The target was a DUF2742 domain-containing protein from Mycobacteriaceae.

Target sequence: MVIDPLELEAAIAAVYAAQLPIPVWWPAEARSAFIEEYASEAACMVLSEVDAIGDRMSDWAARSHVSDADESTMIASAQQVLLDEACSEVQYDLTEMIASKSAQLTAEAIFDHSPPRAQQHVVWPMAHQGRR

Starting minibinder sequence: SEEKKKEKLKKFKKNVGIVMGNIVKNVKEVKKKDDDDDEDDEKIKEILSLGFEQLEFITEIFRKAGVDDESLKEVLDKAISELVKAIIAILNN

Predicted starting complex, target first:
């Protein structure tokens, strides 16, 4: 295949980013950092494992005089099976990390920016009690 | 899902079949060459060793992919039984 492996990795990471249930209330910076640090790295790890399987099977096929057609069939089916399972597992793990990060961001908002109750009476005229 | 596990098991059976067919083919080629019988035995042992090493490898891949041990064992036991019969037939003829 002529597809650049880095382009394939980025495409898988983009699919994760589009399908992950990242809440819209996350700061944009936190969303971008999560995708870059976790979704992209997870895609890279999945692809590295899938490539290693292909290398190992090609080595066996050469030593065992396996036909090109049989080698291709065996590699493609094994790589696809592992890719499908690994992607599902990573998506589940990333969803759990999203829940944990959401709790962290909520706690940070409460701990770092929670003003004393007595000081909550200062209100801008445009943002006055009309929100109630 | 149950449907995805069924697809994985079908692919596992196909991969096992490729390995087994390769073993049988290579053993047949050894017996066709009119080699010394002692050299044939060593070549056949090597063919079996490489094939079973690969079976163990693909078994681990599909176990990692979520196929249960009982299903994997059932496929392997049947395939090994068929291999033994095929090899004996080649060696006796």
């Amino acid at each position: 295949m002529v597809i650049d492996p880095l382009e394939l990795e980025a495409a898988i990471a983009a699919v994760y980013a589009a399908q992950l249930p990242i809440p819209v209330w996350w700061p944009a910076e936190a969303r971008s950092a999560f995708i870059e640090e976790y979704a992209s790295e997870a895609a890279c790890m999945v692809l590295s494992e899938v490539d290693a399987i292909g290398d190992r099977m090609s080595d066996w096929a050469a030593r065992s005089h396996v036909s090109d057609a049989d080698e291709s069939t065996m590699i493609a089916s094994a790589q696809q099976v592992l890719l499908d399972e690994a992607c599902s597992e990573v998506q589940y793990d990333l969803t759990e990390m999203i829940a944990s990060k959401s709790a962290q961001l909520t706690a940070e908002a409460i701990f770092d920016h929670s003003p004393p109750r007595a000081q909550q009476h200062v209100v801008w005229p445009m943002a006055h009690q009309g929100r109630r | 899902s149950e449907e995805k596990k069924k697809e994985k098991l079908k692919k596992f059976k196909k991969n096992v079949g490729i390995v087994m067919g390769n073993i049988v083919k290579n053993v047949k080629e050894v017996k066709k060459k009119d080699d010394d019988d002692d050299e044939d035995d060593e070549k056949i042992k090597e063919i079996l060793s490489l094939g079973f090493e690969q079976l163990e490898f693909i078994t681990e891949i599909f176990r990692k992919a979520g196929v249960d041990d009982e299903s994997l064992k059932e496929v392997l036991d049947k395939a090994i039984s068929e291999l033994v019969k095929a090899i004996i037939a080649i060696l006796n003829n």

Every structure and every effect on binding described here was predicted by computation, and none was measured.

The first variant carried F62I, and predicted affinity was essentially unchanged. Phe62, in the binder's second helix, lay against target Val81, and isoleucine kept that contact, suggesting that an aromatic ring was not required. Binder Ala65 gained a contact with target Glu85, while binder Ile61 lost one with target Ala78. The starting design remained the parent sequence.

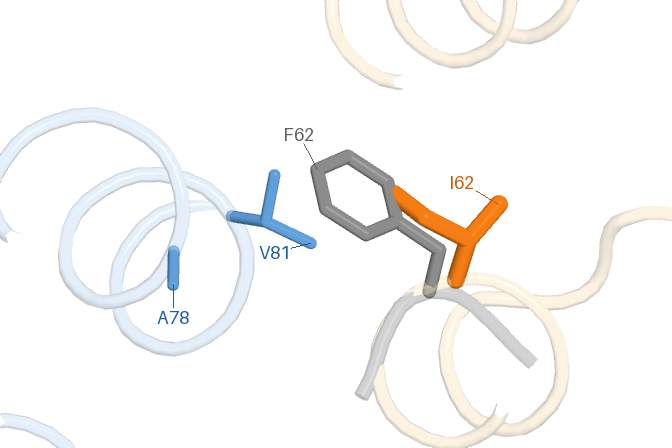
F62I beside target Ala78 and Val81, with the old side chain in gray, the new one in orange and target residues in blue. These views use one predicted model apiece and draw its polar contacts as dashes; the text goes by what most predictions agree on, which may be fewer bonds.

With F57W and I61A together, predicted affinity fell sharply. In the parent sequence, these second-helix residues covered a largely nonpolar patch of the target, Phe57 touching Ile53, Arg56 and Met57, and Ile61 touching Ile53 and Ala78. The variant could not be placed reliably on the target. Shortening Ile61 may have left a gap that the larger ring could not fill, but the two effects were not separable. Both changes were discarded.

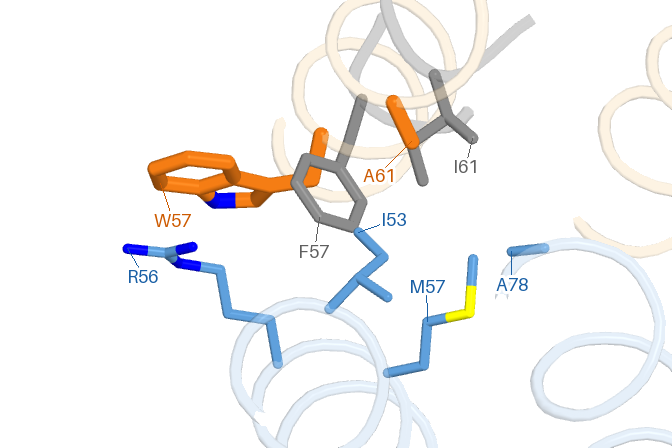
F57W and I61A with target Ile53, Arg56, Met57 and Ala78.

Pairing N15W with N22E in the first helix also caused a large fall in predicted affinity. Binder Asn15 had rested on target Met74 and hydrogen-bonded to Ser77, while binder Asn22 had bonded to the backbone of target Ser64. No dependable binding mode emerged. Tryptophan may have been too bulky, or glutamate, which cannot donate a hydrogen bond when charged, may have suited the backbone poorly. Neither was kept.

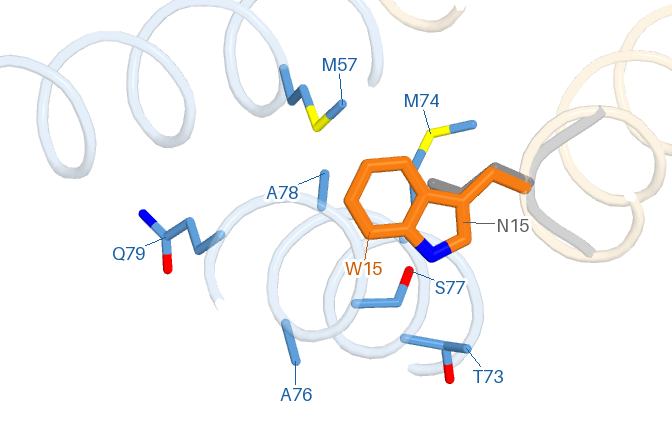
N15W laid onto the parent's pose, near target Met74, Ser77 and Ala78.

N15A alone left predicted affinity about level. Alanine only grazed target Met74 and could not hydrogen-bond to Ser77, which implied that this bond contributed little. Binder Asn22 picked up a contact with target Val66, and binder Leu50 lost its backbone hydrogen bond to target Trp60. The parent sequence was retained.

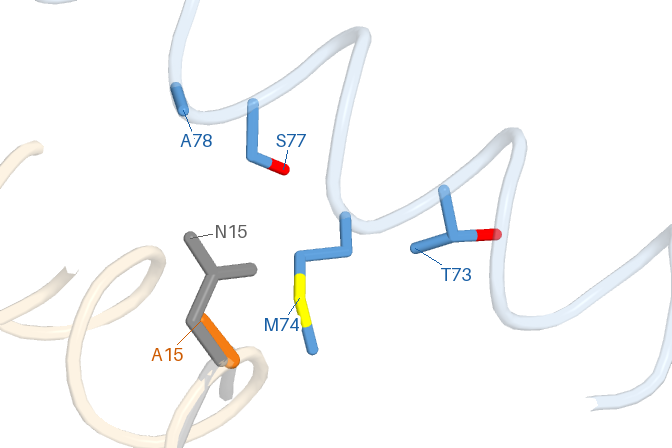
N15A with target Thr73, Met74, Ser77 and Ala78.

The next variant combined N22Q and F57I, with no appreciable shift in predicted affinity. The longer Gln22 kept the hydrogen bond to the target's Ser64 backbone, added one to the His65 backbone and leaned on Ser64 and Val66. Binder Ile57 retained target Arg56 but lost Ile53 and Met57, while binder Ile61 reached target Leu82. Gains and losses may have cancelled, and the pair was not adopted.

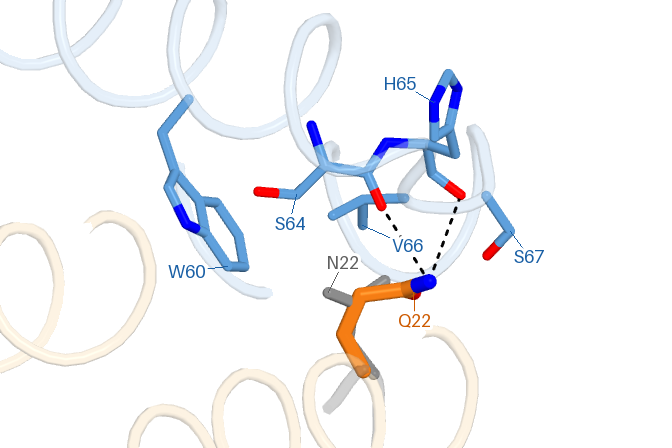
N22Q with target Trp60, Ser64, His65, Val66 and Ser67.

Predicted affinity fell steeply with A65E, which was rejected. Binder Ala65, on the second helix, had sat against target Val81, and the variant had no reliable placement. The likely cause was charge, since glutamate would bring a carboxylate up to a nonpolar valine and close to the target's acidic Asp84 and Glu85.

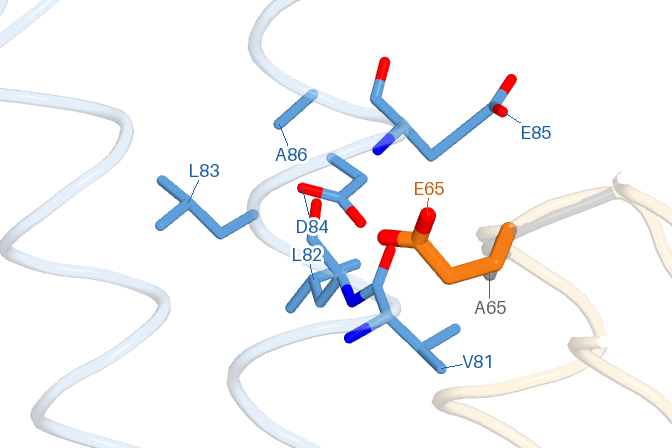
A65E laid onto the parent's pose, near target Val81, Asp84 and Glu85.

When K11T was combined with F57W, predicted affinity held steady. Lys11, in the first helix, had lain on target Ser77, whereas threonine merely brushed Ser77 and Val81. Binder Trp57 met the same target residues as phenylalanine: Ile53, Arg56 and Met57. The binder's Leu50 backbone bond to target Trp60 and its Ile61 contact with target Ala78 were lost. Tryptophan could evidently fit, which pointed to I61A, alone or in combination, as the source of the earlier fall. The parent sequence stood.

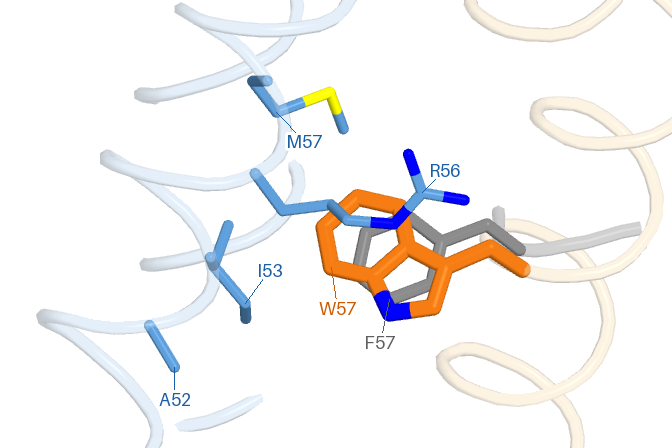
F57W with target Ala52, Ile53, Arg56 and Met57.

A variant bearing I18L and F57A showed a large fall in predicted affinity. Ile18, on the first helix, had covered target Asp70, Thr73 and Met74, and Phe57 had covered target Ile53, Arg56 and Met57. The new contacts could not be modelled with confidence. Removing the ring probably cost much nonpolar packing, although leucine's different branching may also have mattered. Both changes were dropped.

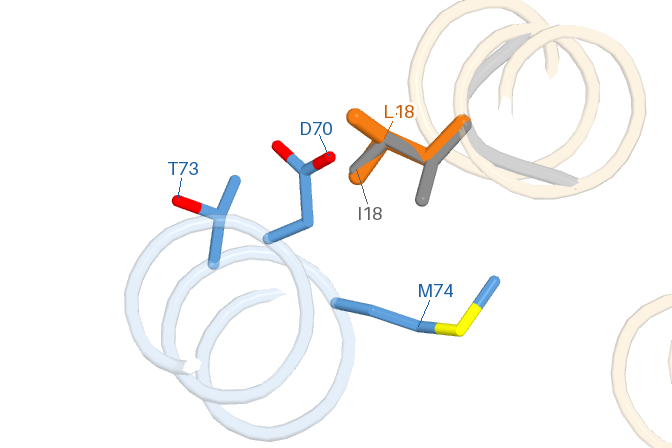
I18L laid onto the parent's pose, with target Asp70, Thr73 and Met74.

K14H raised predicted affinity. Lys14, in the first helix, had packed against target Thr73, whereas histidine made only glancing contact with it. No new interaction appeared, so the contacts did not explain the rise. This variant became the parent sequence.

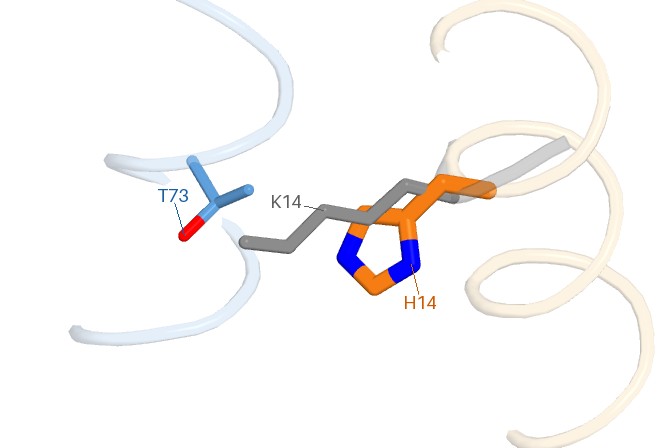
K14H beside target Thr73.

With E29D, predicted affinity fell. Neither glutamate nor aspartate at this first-helix position touched the target consistently, but binder Lys25, one turn away, lost its hydrogen bond to the backbone of target His65. Aspartate favors helices less than glutamate does and may have unsettled this stretch. Glu29 was kept.

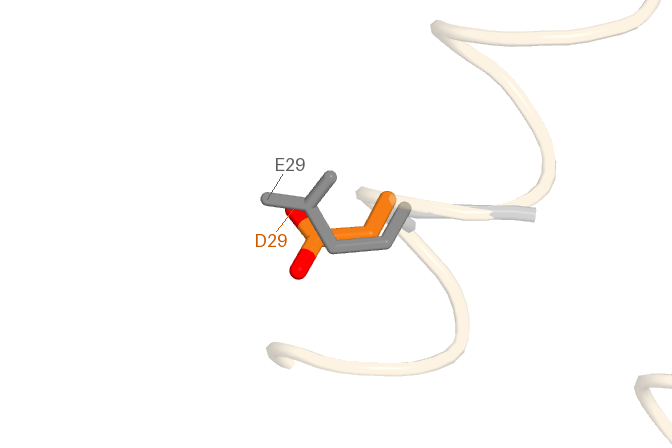
E29D, with no target residue close enough to be drawn.

Predicted affinity rose with N15L. In the current parent sequence, binder Asn15 touched target Met74 but no longer hydrogen-bonded to Ser77. Leucine packed against both, although binder Ile61 lost contact with target Ala78. A medium-sized nonpolar side chain plausibly suited the methionine better than a polar amide did, while covering more surface than alanine and needing less room than tryptophan. N15L was carried forward with K14H.

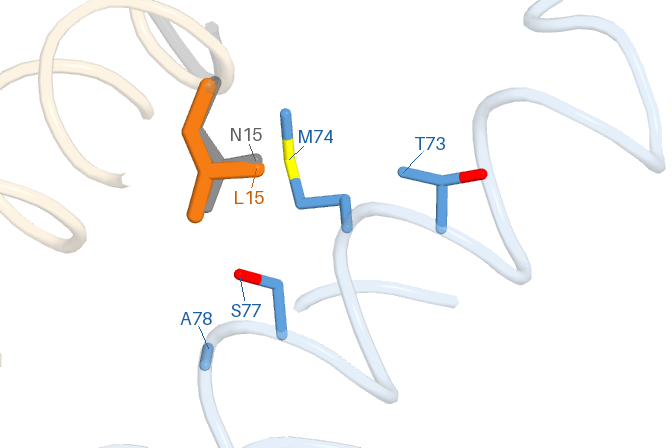
N15L with target Thr73, Met74, Ser77 and Ala78.

G51V produced a marked fall in predicted affinity. Gly51, in the second helix, just touched target Trp60, whereas valine made no consistent target contact. Binder Ile58 lost target Met74, though binder Asn22 gained target Val66, binder Leu50 regained its backbone bond to Trp60, and binder Glu53 formed a salt bridge with target Arg56. These contacts did not account for so large a fall; a branched side chain may have disturbed the close approach that glycine allowed. The change was not retained.

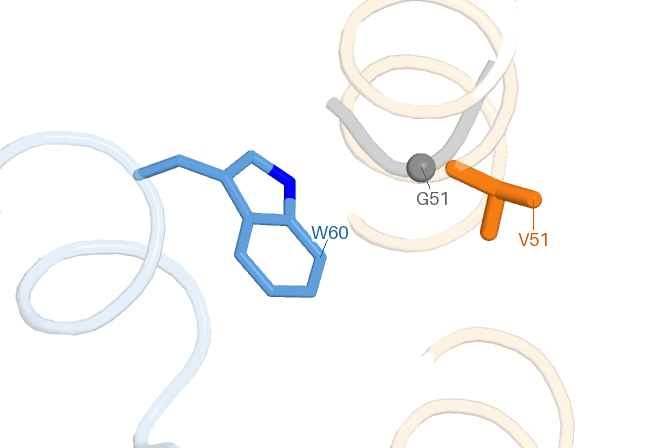
G51V beside target Trp60.

Introducing D41L and Q54M into the second helix gave a rise in predicted affinity. Position 41 had no lasting target contact before or after. Binder Gln54 had hydrogen-bonded to target Arg56 and rested on Trp60 and Met74; methionine gave up the bond but packed against all three and against target Met57.

Binder Glu53 also formed a salt bridge with Arg56, the Leu50 backbone bond to Trp60 returned, and binder Ile58 moved from target Met74 to Met57. Binder Leu15 and Ile18 lost target Ser77 and Thr73, respectively. A flexible nonpolar chain in this hydrophobic patch was the more direct explanation, but an effect of Leu41 on the binder's fold could not be excluded. Both changes entered the parent sequence.

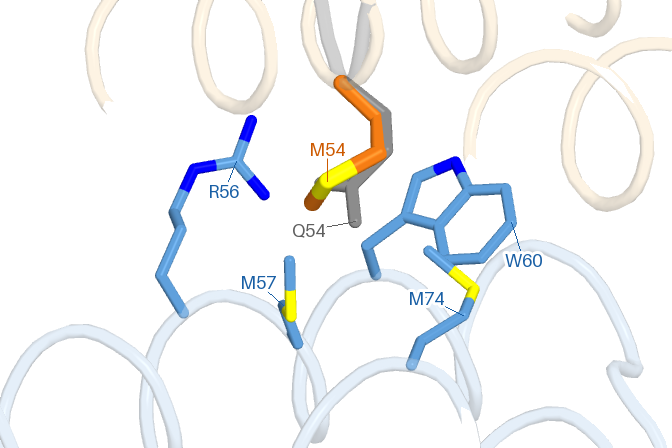
Q54M with target Arg56, Met57, Trp60 and Met74.

Together, I18V and F57P lowered predicted affinity. Binder Val18 kept target Met74 but no longer reached Asp70, and binder Pro57 kept only target Ile53, losing Arg56 and Met57. Binder Glu53 exchanged its salt bridge to Arg56 for a backbone hydrogen bond, and binder Met54 lost Met74. New contacts from binder Leu15 to target Ala78 and binder Ile61 to target Leu82 apparently did not compensate. Both side chains were smaller, and proline may also have strained the helix. The pair was set aside.

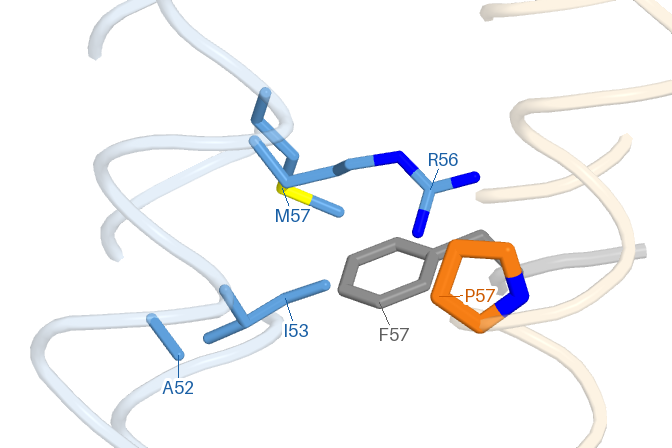
F57P with target Ala52, Ile53, Arg56 and Met57.

I61E made little difference to predicted affinity. Like isoleucine, glutamate lay against target Ile53. Its methylene groups may have supplied packing that alanine could not, with the carboxylate left exposed to solvent. Ile61 stayed in the parent sequence.

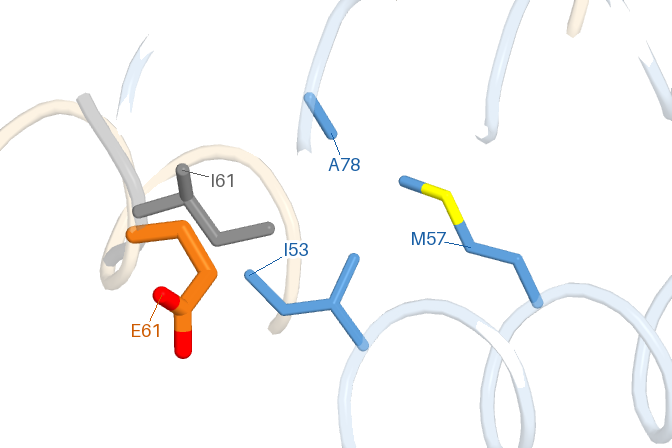
I61E with target Ile53, Met57 and Ala78.

Predicted affinity was likewise about the same with A65I, which was not adopted. Binder Ala65 now touched target Glu85, and isoleucine added Val81. Binder Lys11 gained a contact with Val81 and a salt bridge to target Asp84, and binder Leu15 reached target Ala78. The additions brought no clear benefit, but tolerance of isoleucine suggested that charge, more than size, had been the difficulty with glutamate.

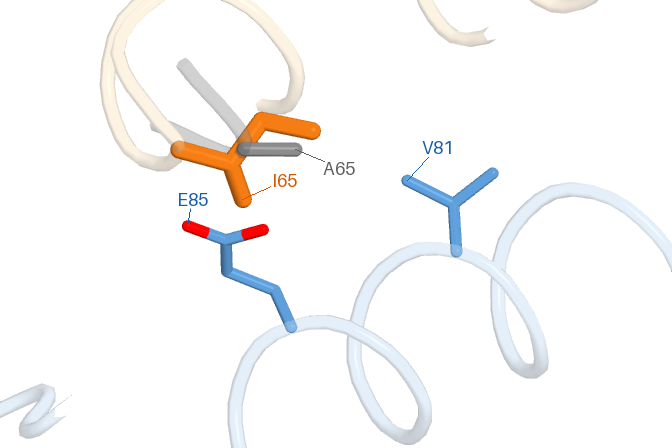
A65I with target Val81 and Glu85.

L50I, in the second helix, had no clear effect on predicted affinity. Isoleucine preserved the packing on target Arg63 but not the backbone hydrogen bond to Trp60. Binder Leu15, Ile18 and Val19 gained contacts with target Ser77, Thr73 and Met74, respectively, while binder Ile58 lost target Met57. These shifts appeared to balance, and Leu50 was retained.

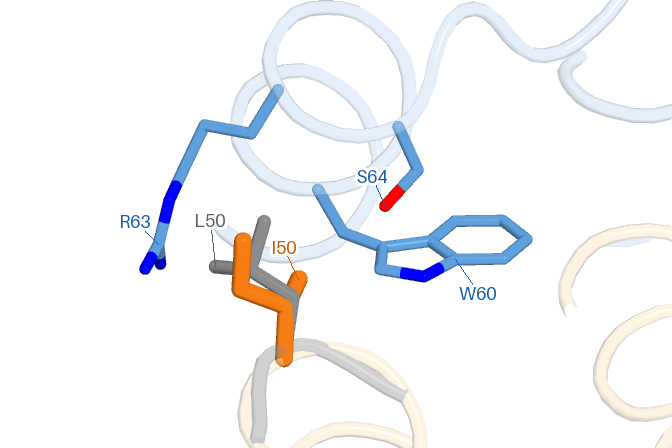
L50I with target Trp60, Arg63 and Ser64.

The best design overall carried K14H, N15L, D41L and Q54M. Its predicted affinity was far higher than that of the starting design, and its interface was modelled with confidence.

Final sequence: SEEKKKEKLKKFKHLVGIVMGNIVKNVKEVKKKDDDDDEDLEKIKEILSLGFEMLEFITEIFRKAGVDDESLKEVLDKAISELVKAIIAILNN

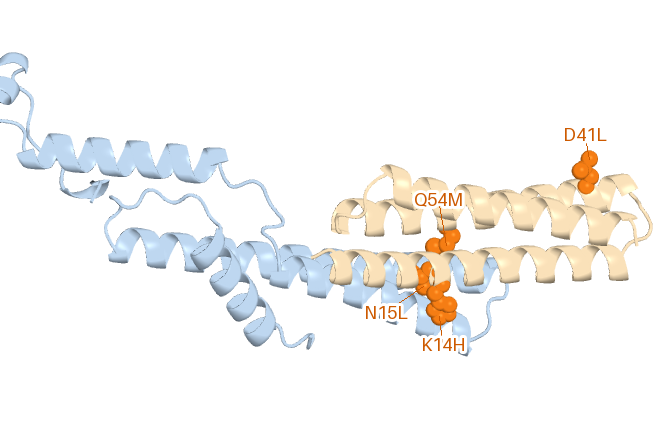
The whole final complex, with the target in pale blue, the binder in pale orange and side chains that differ from the start as orange spheres.

Overall, the predictions favored two binder helices presenting nonpolar side chains to the target's Ile53, Met57, Trp60, Met74 and Val81. Binder Leu15, Ile18, Val19, Met54, Phe57 and Ile58 formed the center of this surface, flanked by Leu50, Ile61 and Phe62. Leucine was preferred at position 15, as was methionine at 54, though the latter was tested only with Leu41. Position 57 appeared to need a sizeable hydrophobic residue, and isoleucine served as well as the original residue at 50, 62 and 65. Histidine was favored at 14 for no evident reason.

Polar contacts lined the edges. Binder Lys8 and Glu53 paired with target Glu85 and Arg56, while binder Asn22, Lys25 and Asn26 hydrogen-bonded to the target backbone at Ser64 and His65, a role that glutamine could also fill at 22.

The predictions disfavored a negative charge at binder position 65, valine in place of Gly51 and aspartate in place of Glu29. They also argued against alanine or proline at 57, alanine at 61, tryptophan at 15, glutamate at 22, and leucine or valine at 18, although each of these was tested only alongside another change.